Scientist: The target is the DUF3846 domain-containing protein, and the binder is a nanobody.

Target sequence: MTAVSILVIPADSAEAVRVESIEPGLEPFQKLVGGYIEQLPGRDAPGVSGYSWLAYVNEEGKLENLPVNERATAFMHSVGGIHDWDAINGAMFIIGEGDGEESDYADIPPQLLHFAGQSMDISIPA
Starting nanobody: QVQLQESGGGLVQPGGSLRLSCAASGLTFNIRVTGWFRQAPGKEREFVAMIRRVRDRTDYADSVKGRFTISRDNGKNTVYLQMDSLKPEDTAVYYCAAKRFPSGSTREPESYDSWGQGTQVTVSS

Here is the predicted structure of the unmutated complex.
Amino acid sequence: MTAVSILVIPADSAEAVRVESIEPGLEPFQKLVGGYIEQLPGRDAPGVSGYSWLAYVNEEGKLENLPVNERATAFMHSVGGIHDWDAINGAMFIIGEGDGEESDYADIPPQLLHFAGQSMDISIPA
Amino acid sequence: QVQLQESGGGLVQPGGSLRLSCAASGLTFNIRVTGWFRQAPGKEREFVAMIRRVRDRTDYADSVKGRFTISRDNGKNTVYLQMDSLKPEDTAVYYCAAKRFPSGSTREPESYDSWGQGTQVTVSS
């Protein structure tokens, strides 16, 4: 069993930001973003040395005119993951980075969930 | 874009030591795995060692275990390969490579997105 917890940030503000459990893989990732994936720059989790996270979006989101994701954009701006003038289009998800022993991916660190909620000014249901 | 620059190669006698450096610049936060590969004349490029960003987890080719040590200096965006007890069969051009996805093979050159230009290591009497 290699399922991990991820944070899904839908572009439609009527859909809740949520934690989901998935088995990592190209097909589940592509389904989450609705197309081919693009990894955005990641950072170490705040206050947790040696633990990291990755963000994924649709690699053609701007070319396909997917809607601006205001919540994902706010989060990425606060972590310095995209330029201040840039935005995220379409759905985004965030996943913990594994060390490769049993999985290349890990549960999203709880510290990052807290930070994400603050960055987007929302409560994230478990 | 990530740029990688190797240094530290040279000529050394059997049993000697060398320390290779791989300095990274550009979008260095995209580097999730750094690997060292080597290529001897007439041979395919082969895996030597890798280090992951997460907890600096390492892996080594069987032929270098116990003799080579890969490490990372977080403050300088530099990965090192300490090579001890060098043998003539270690003679090769050594390449540093970076991988932006943590998933997939870490031992296959095709999985790495960025490459340095290489540094020559020659072990001979």

Everything said here about structure or binding comes from a computer model's predictions; none of it has been measured in a laboratory. Trial 1 is R57K, in the binder's CDR2. What does swapping one positively charged side chain for another do?

Colleague: It is predicted to weaken binding, so the starting design remains the baseline. Counting straight along the nanobody chain, Arg57 packs against the target's Asp99 and Glu101, both acidic. With Lys57 the model gives no dependable placement, so there are no new contacts to compare. Lysine keeps the charge but has a smaller polar head group than arginine, which may be why charge alone doesn't suffice.

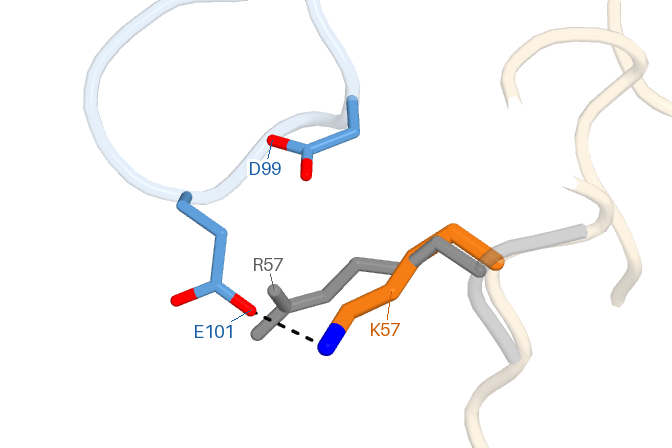
Close-up of R57K, with the old side chain in gray, the new one in orange and the target's Asp99 and Glu101 in blue. Here and below, any dashes link polar atoms that lie close in one sampled model; the description keeps to bonds found in a majority of the models.

Scientist: Trial 2 has two replacements in CDR3, F101L + S103H. One aromatic ring goes and another arrives. How does the pair fare?

Colleague: The pair is predicted to bind more weakly than the baseline, which stays put. Phe101 packs on the target's Gln39, while Ser103 sits against its Asp104 and Tyr105. The modelled complex with Leu101 and His103 is too uncertain to show what replaces those contacts. Leucine's lack of an aromatic ring could matter, but the two changes come together and neither can be blamed alone.

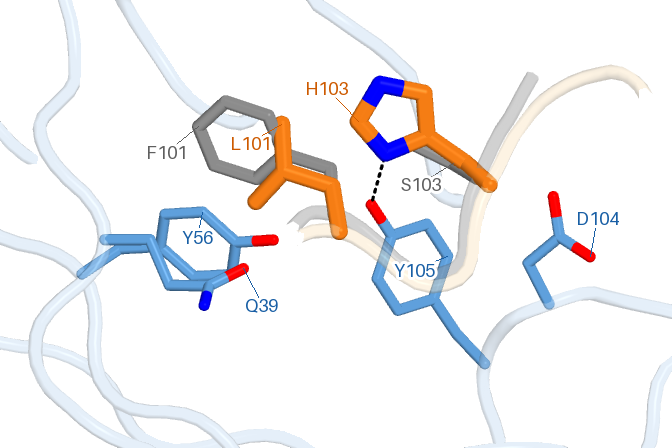
Close-up of F101L + S103H, with the target's Gln39, Tyr56, Asp104 and Tyr105.

Scientist: Trial 3 is P102F, again in CDR3: a compact nonpolar residue becomes a large aromatic one.

Colleague: This replacement is predicted to weaken binding, and the baseline doesn't change. Pro102 packs on the target's Leu54 and Glu97. No trustworthy position emerges for Phe102, so its contacts remain unknown. A plausible reason is size: phenylalanine is much bulkier than the proline it replaces.

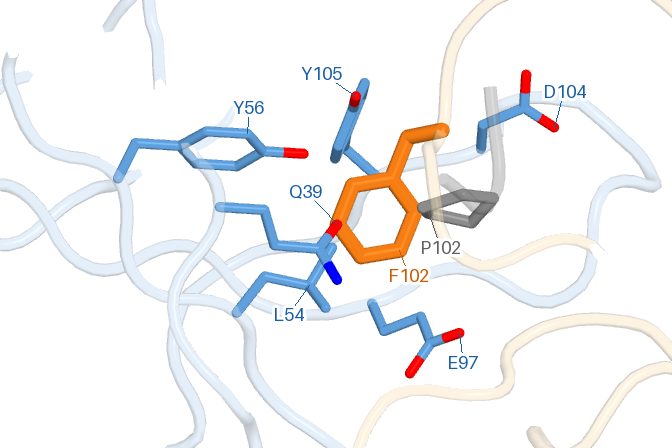
Close-up of P102F, laid onto the earlier design's pose, with the target's Gln39, Leu54, Tyr56, Glu97, Asp104 and Tyr105.

Scientist: Trial 4 joins N30M in CDR1 to G104Y in CDR3. Both new side chains are larger. What is the result?

Colleague: Together they are predicted to bind more weakly, leaving the baseline as it was. Asn30 has only marginal contact with the target's Pro41. Gly104 does more, since its backbone hydrogen-bonds to the target's Asp104. The prediction for the double variant is too unsure to say whether that bond survives. Tyrosine's bulk, where glycine has no side chain at all, may be a problem, though the trial doesn't separate it from N30M.

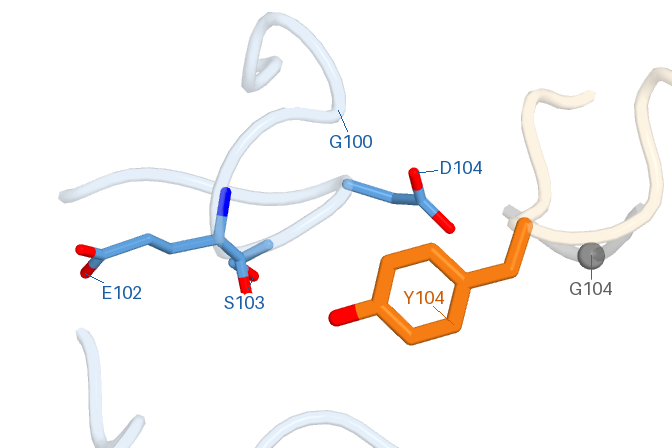
Close-up of G104Y from trial 4, laid onto the earlier design's pose, with the target's Gly100, Glu102, Ser103 and Asp104.

Scientist: Trial 5 is R32L in CDR1, charged to nonpolar.

Colleague: R32L is predicted to weaken binding, so it isn't carried forward. Arg32 is busy in the baseline: it forms a salt bridge with the target's Glu97, hydrogen-bonds to Ser52, and packs on Leu54 and Glu97. The model can't place Leu32 reliably. Leucine could still offer a nonpolar surface to Leu54, but it has no charge to pair with Glu97, which probably counts against it.

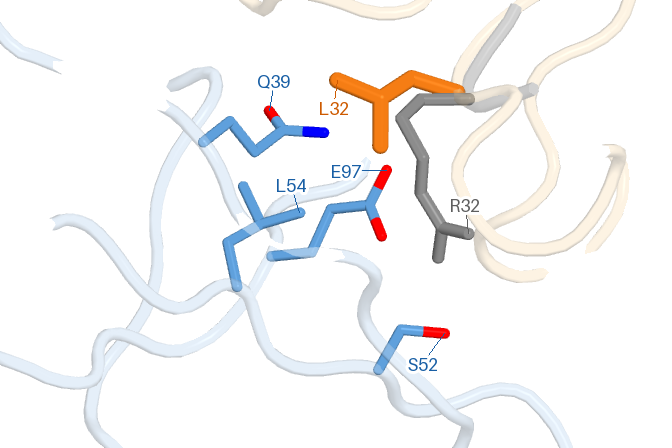
Close-up of R32L, laid onto the earlier design's pose, with the target's Gln39, Ser52, Leu54 and Glu97.

Scientist: Trial 6 is R55K + F101W. The CDR2 change keeps a positive charge, and the CDR3 change swaps one aromatic residue for a larger one.

Colleague: The pair is predicted to strengthen binding, and both replacements enter the baseline. Lys55 keeps what Arg55 had, packing and a salt bridge with the target's Asp99. Trp101 still touches Gln39, as Phe101 did, and adds Ile37 and Tyr56. Tryptophan's larger aromatic surface may well help, but the trial doesn't isolate it from R55K.

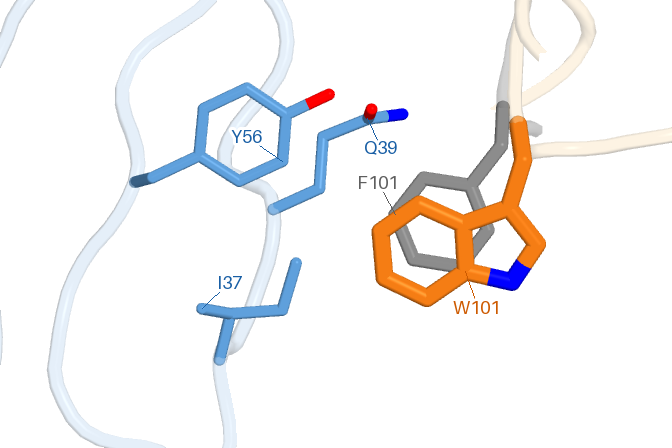
Close-up of F101W from trial 6, with the target's Ile37, Gln39 and Tyr56.

Scientist: Trial 7 starts from that new baseline with R57K + W101L. Does the lysine fare differently here?

Colleague: No. This pair is predicted to bind far more weakly, and the baseline holds. Arg57 now hydrogen-bonds to the backbone of the target's Asp99 as well as packing on Asp99 and Glu101, while Trp101 covers Ile37, Gln39 and Tyr56. Neither new side chain has a pose firm enough to interpret. R57K alone already looks unfavorable in the starting design, and leucine offers less surface than tryptophan, so both may contribute; their shares can't be divided.

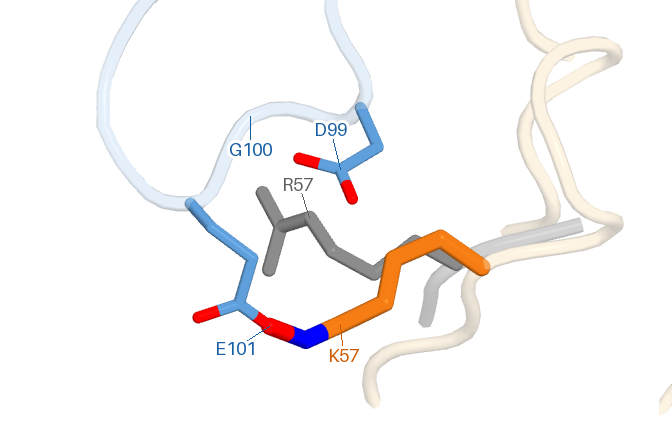
Close-up of R57K from trial 7, with the target's Asp99, Gly100 and Glu101.

Scientist: Trial 8 returns to position 102 with P102H, which brings in a polar ring.

Colleague: P102H is predicted to weaken binding by a wide margin, so proline stays. In this baseline Pro102 packs on the target's Tyr105 as well as Leu54 and Glu97. Where His102 would sit is unresolved. Histidine is both larger and more polar than proline, and either property could be unwelcome here.

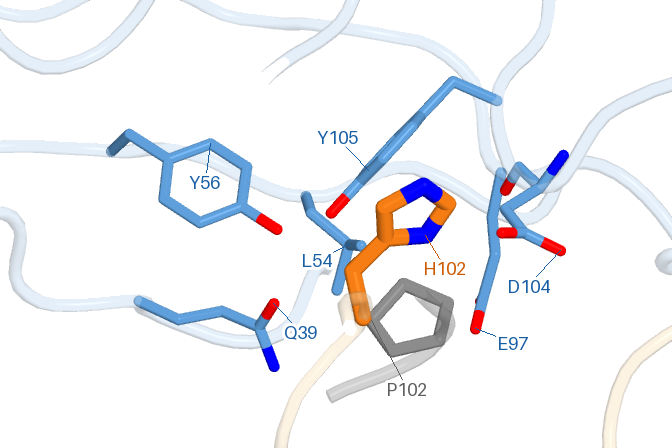
Close-up of P102H, laid onto the earlier design's pose, with the target's Gln39, Leu54, Tyr56, Glu97, Asp104 and Tyr105.

Scientist: Trial 9 is V54K in CDR2. What does a long, positively charged side chain do in place of valine?

Colleague: It is predicted to bind much more weakly, and the baseline keeps Val54. That valine packs on the target's Glu97, Gly98 and Asp99. Two of those are acidic, so lysine might look attractive on charge, yet the model finds no convincing arrangement for it. Its greater length may be what the site doesn't accommodate.

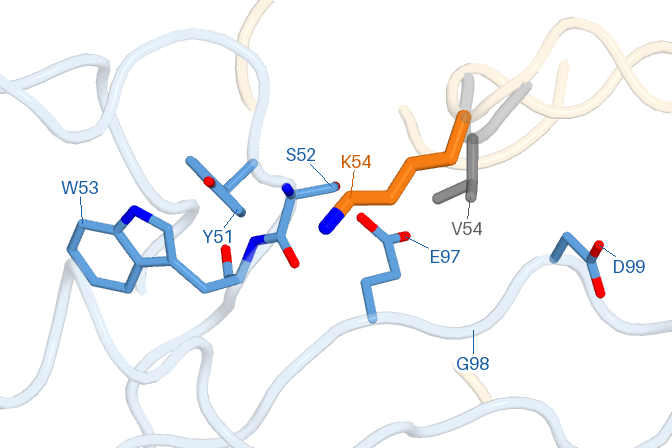
Close-up of V54K, laid onto the earlier design's pose, with the target's Tyr51, Ser52, Trp53, Glu97, Gly98 and Asp99.

Scientist: Trial 10 is R32S, putting a small polar residue at the CDR1 position where leucine was tried.

Colleague: R32S is predicted to weaken binding greatly; the baseline is unchanged. Arg32 still has its salt bridge with the target's Glu97, its hydrogen bond to Ser52, and packing on Leu54 and Glu97. Nothing reliable can be read for Ser32. Serine is polar but, like leucine, uncharged, which again suggests that the positive charge matters.

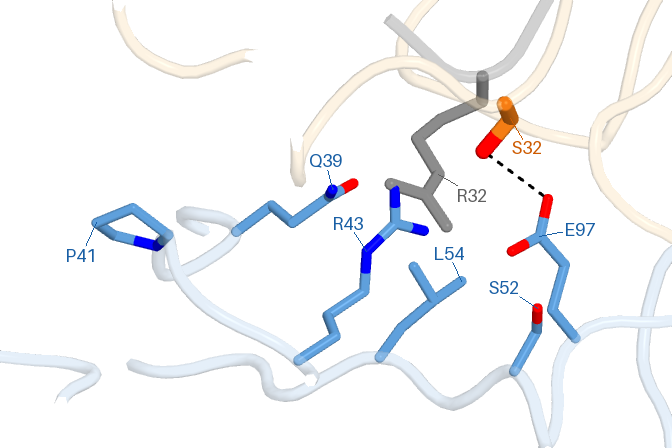
Close-up of R32S, with the target's Gln39, Pro41, Arg43, Ser52, Leu54 and Glu97.

Scientist: Trial 11 is F29I, also in CDR1. An aromatic side chain gives way to a smaller nonpolar one.

Colleague: F29I is predicted to bind more tightly, and Ile29 joins the baseline. The contacts don't explain the gain: Phe29 packs on the target's Pro41 and Arg43, and Ile29 packs on the same two residues. All they show is that an aromatic ring isn't needed to reach them.

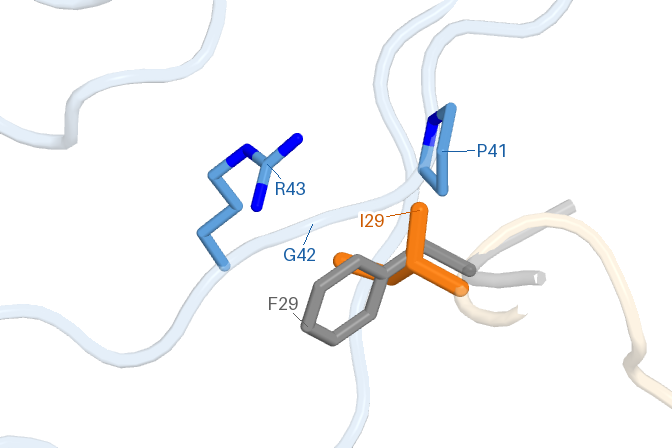
Close-up of F29I, with the target's Pro41, Gly42 and Arg43.

Scientist: Trial 12 stays there with I29D. Is a negative charge any use beside the target's Arg43?

Colleague: It makes almost no difference to predicted binding, so the baseline keeps Ile29. Asp29 still packs on the target's Pro41 and exchanges its packing on Arg43 for a salt bridge. Elsewhere, the binder's Arg57 loses its packing on the target's Asp99. The new charge pairing may simply be offset by what is lost.

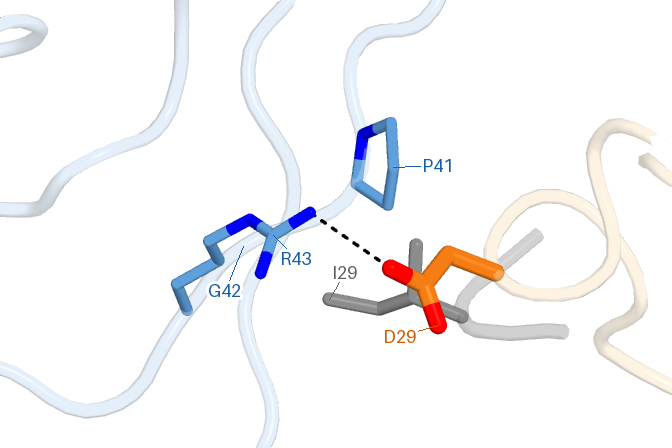
Close-up of I29D, with the target's Pro41, Gly42 and Arg43.

Scientist: Trial 13 is R32Y, an aromatic residue with a polar hydroxyl at position 32.

Colleague: R32Y is predicted to weaken binding severely, and arginine is retained. In the current baseline Arg32 hydrogen-bonds to the target's Ser52, packs on Leu54 and forms a salt bridge with Glu97. Tyr32 gets no position worth interpreting. Nonpolar, small polar and aromatic replacements all lose here, and none of them carries arginine's positive charge.

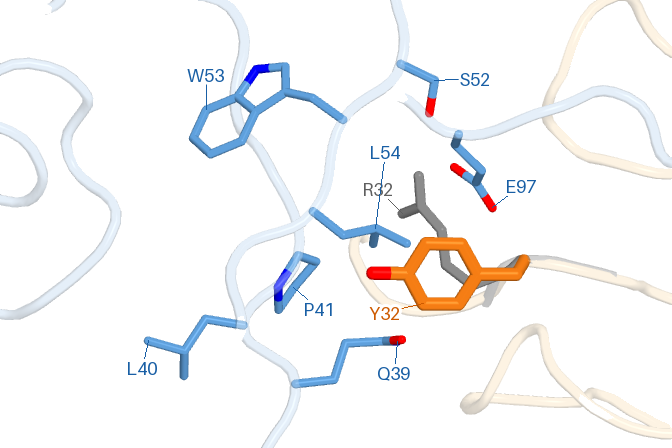
Close-up of R32Y, laid onto the earlier design's pose, with the target's Gln39, Leu40, Pro41, Ser52, Trp53, Leu54 and Glu97.

Scientist: Trial 14 is V54R. Does arginine suit the CDR2 site any better than lysine?

Colleague: It doesn't; V54R is predicted to bind far more weakly, and the baseline stands. Val54 keeps its packing on the target's Glu97, Gly98 and Asp99, whereas the model is undecided about Arg54. As with lysine, nearby acidic residues don't rescue a long charged side chain, so size may again be the difficulty.

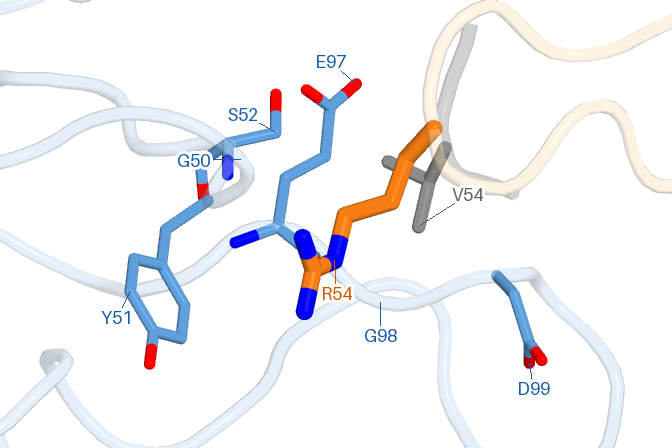
Close-up of V54R, laid onto the earlier design's pose, with the target's Gly50, Tyr51, Ser52, Glu97, Gly98 and Asp99.

Scientist: Trial 15 is P102W + S103K, two neighboring CDR3 residues both made larger.

Colleague: The pair is predicted to weaken binding heavily, and neither replacement is kept. Pro102 packs on the target's Leu54, Glu97 and Tyr105; Ser103 packs on Asp104 and Tyr105. The variant's interface is too poorly defined to compare. Tryptophan's bulk fits the pattern of P102F and P102H, but the effect of Lys103 can't be separated out.

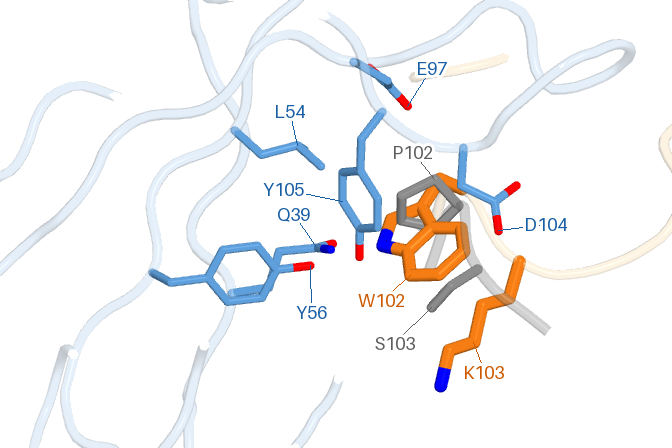
Close-up of P102W + S103K, with the target's Gln39, Leu54, Tyr56, Glu97, Asp104 and Tyr105.

Scientist: Trial 16 is V54P, which is nonpolar and close to valine in size.

Colleague: Even so, V54P is predicted to bind far more weakly, so Val54 remains in the baseline. Its packing on the target's Glu97, Gly98 and Asp99 has no readable counterpart for Pro54. Size and polarity don't account for this one. Proline's rigid ring might disturb the loop, but the contacts can't confirm that.

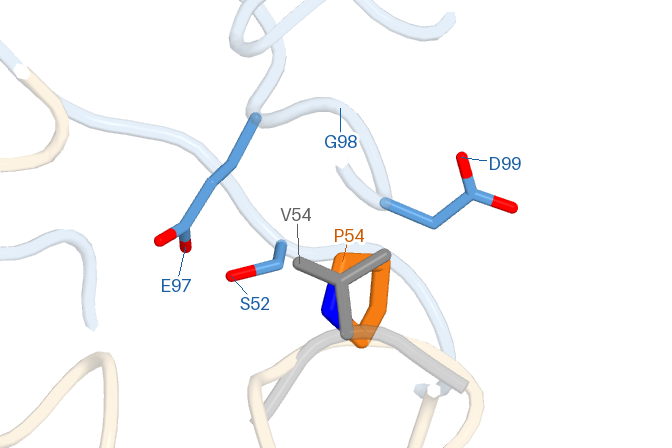
Close-up of V54P, laid onto the earlier design's pose, with the target's Ser52, Glu97, Gly98 and Asp99.

Scientist: Trial 17 is S103M, a single replacement in CDR3 that turns a small polar side chain into a long nonpolar one.

Colleague: S103M is predicted to strengthen binding, and Met103 enters the baseline. Ser103 packs on the target's Asp104 and Tyr105. Met103 keeps Tyr105, gives up Asp104 and reaches Gly25, Leu26 and Phe29. The likely benefit is nonpolar contact, since Leu26 and Phe29 are both hydrophobic.

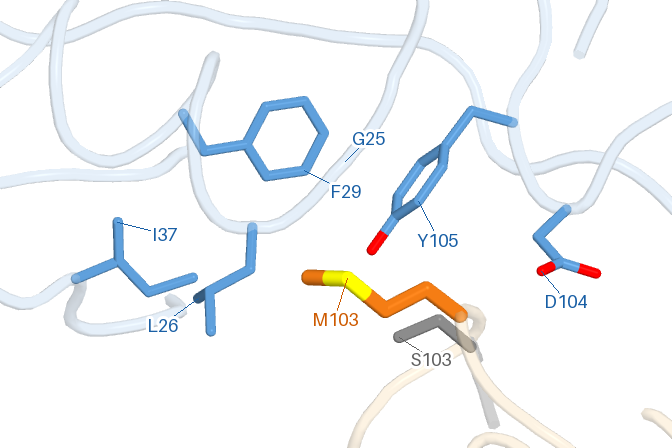
Close-up of S103M, with the target's Gly25, Leu26, Phe29, Ile37, Asp104 and Tyr105.

Scientist: Trial 18 is P102N. Asparagine is compact like proline, but polar. What happens?

Colleague: P102N is predicted to weaken binding by a large margin, and proline stays. Here the new contacts are visible. Asn102 gains hydrogen bonds to the target's Gln39 and Glu97, plus a backbone hydrogen bond to Gln39, and keeps Pro102's packing on Leu54, Glu97 and Tyr105 but not on Asp104. Trp101 also picks up Glu38. Meanwhile the binder's Arg32 loses its hydrogen bond to Ser52 and its packing on Leu54 and Glu97. That loss may outweigh the added bonds.

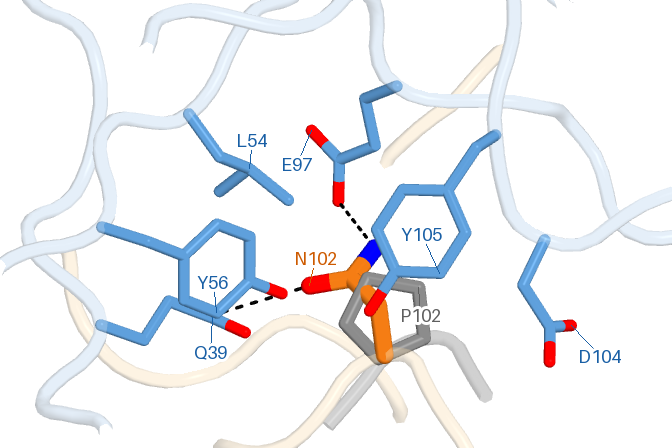
Close-up of P102N, with the target's Gln39, Leu54, Tyr56, Glu97, Asp104 and Tyr105.

Scientist: Which design is best overall, then?

Colleague: The one from trial 17, carrying R55K + F101W, F29I and S103M. It is predicted to bind far more tightly than the starting design.

Final nanobody: QVQLQESGGGLVQPGGSLRLSCAASGLTINIRVTGWFRQAPGKEREFVAMIRRVKDRTDYADSVKGRFTISRDNGKNTVYLQMDSLKPEDTAVYYCAAKRWPMGSTREPESYDSWGQGTQVTVSS

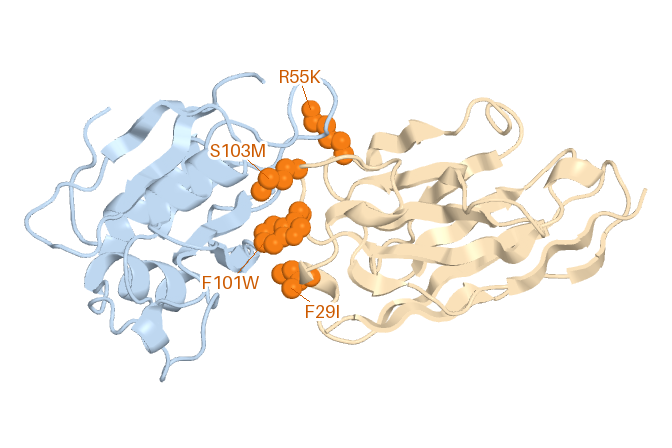
The whole final complex, with the target in pale blue, the binder in pale orange, and the side chains that differ from the start as orange spheres.

Scientist: What does this target want from a binder?

Colleague: The predictions favor positive charge facing the target's acidic patch, with nonpolar contacts around it. Arg32 suits Glu97 and Ser52, and every uncharged replacement tried there loses. Arg57 serves Asp99 and Glu101, and lysine looks like a poor substitute. At position 55, lysine is acceptable beside Asp99, at least alongside F101W. Arg52 also engages Asp99 and Asp104, but it is never varied.

Charge isn't welcome everywhere, though. Position 54 favors valine over lysine, arginine or proline, and position 102 favors proline over everything tried, whether bulky or polar. Added hydrogen bonds don't save asparagine there.

For reach, a broad aromatic residue at 101 seems to suit Ile37, Gln39 and Tyr56, though no trial tests it alone. Methionine at 103 has clearer support, meeting Leu26 and Phe29. Position 29 is more forgiving: isoleucine is favored over phenylalanine, and aspartate does about as well as isoleucine. Gly104 is best left alone for now, since its only replacement came paired with another. So the things to avoid are losing the charge at 32, putting long charged side chains at 54, and replacing the proline at 102.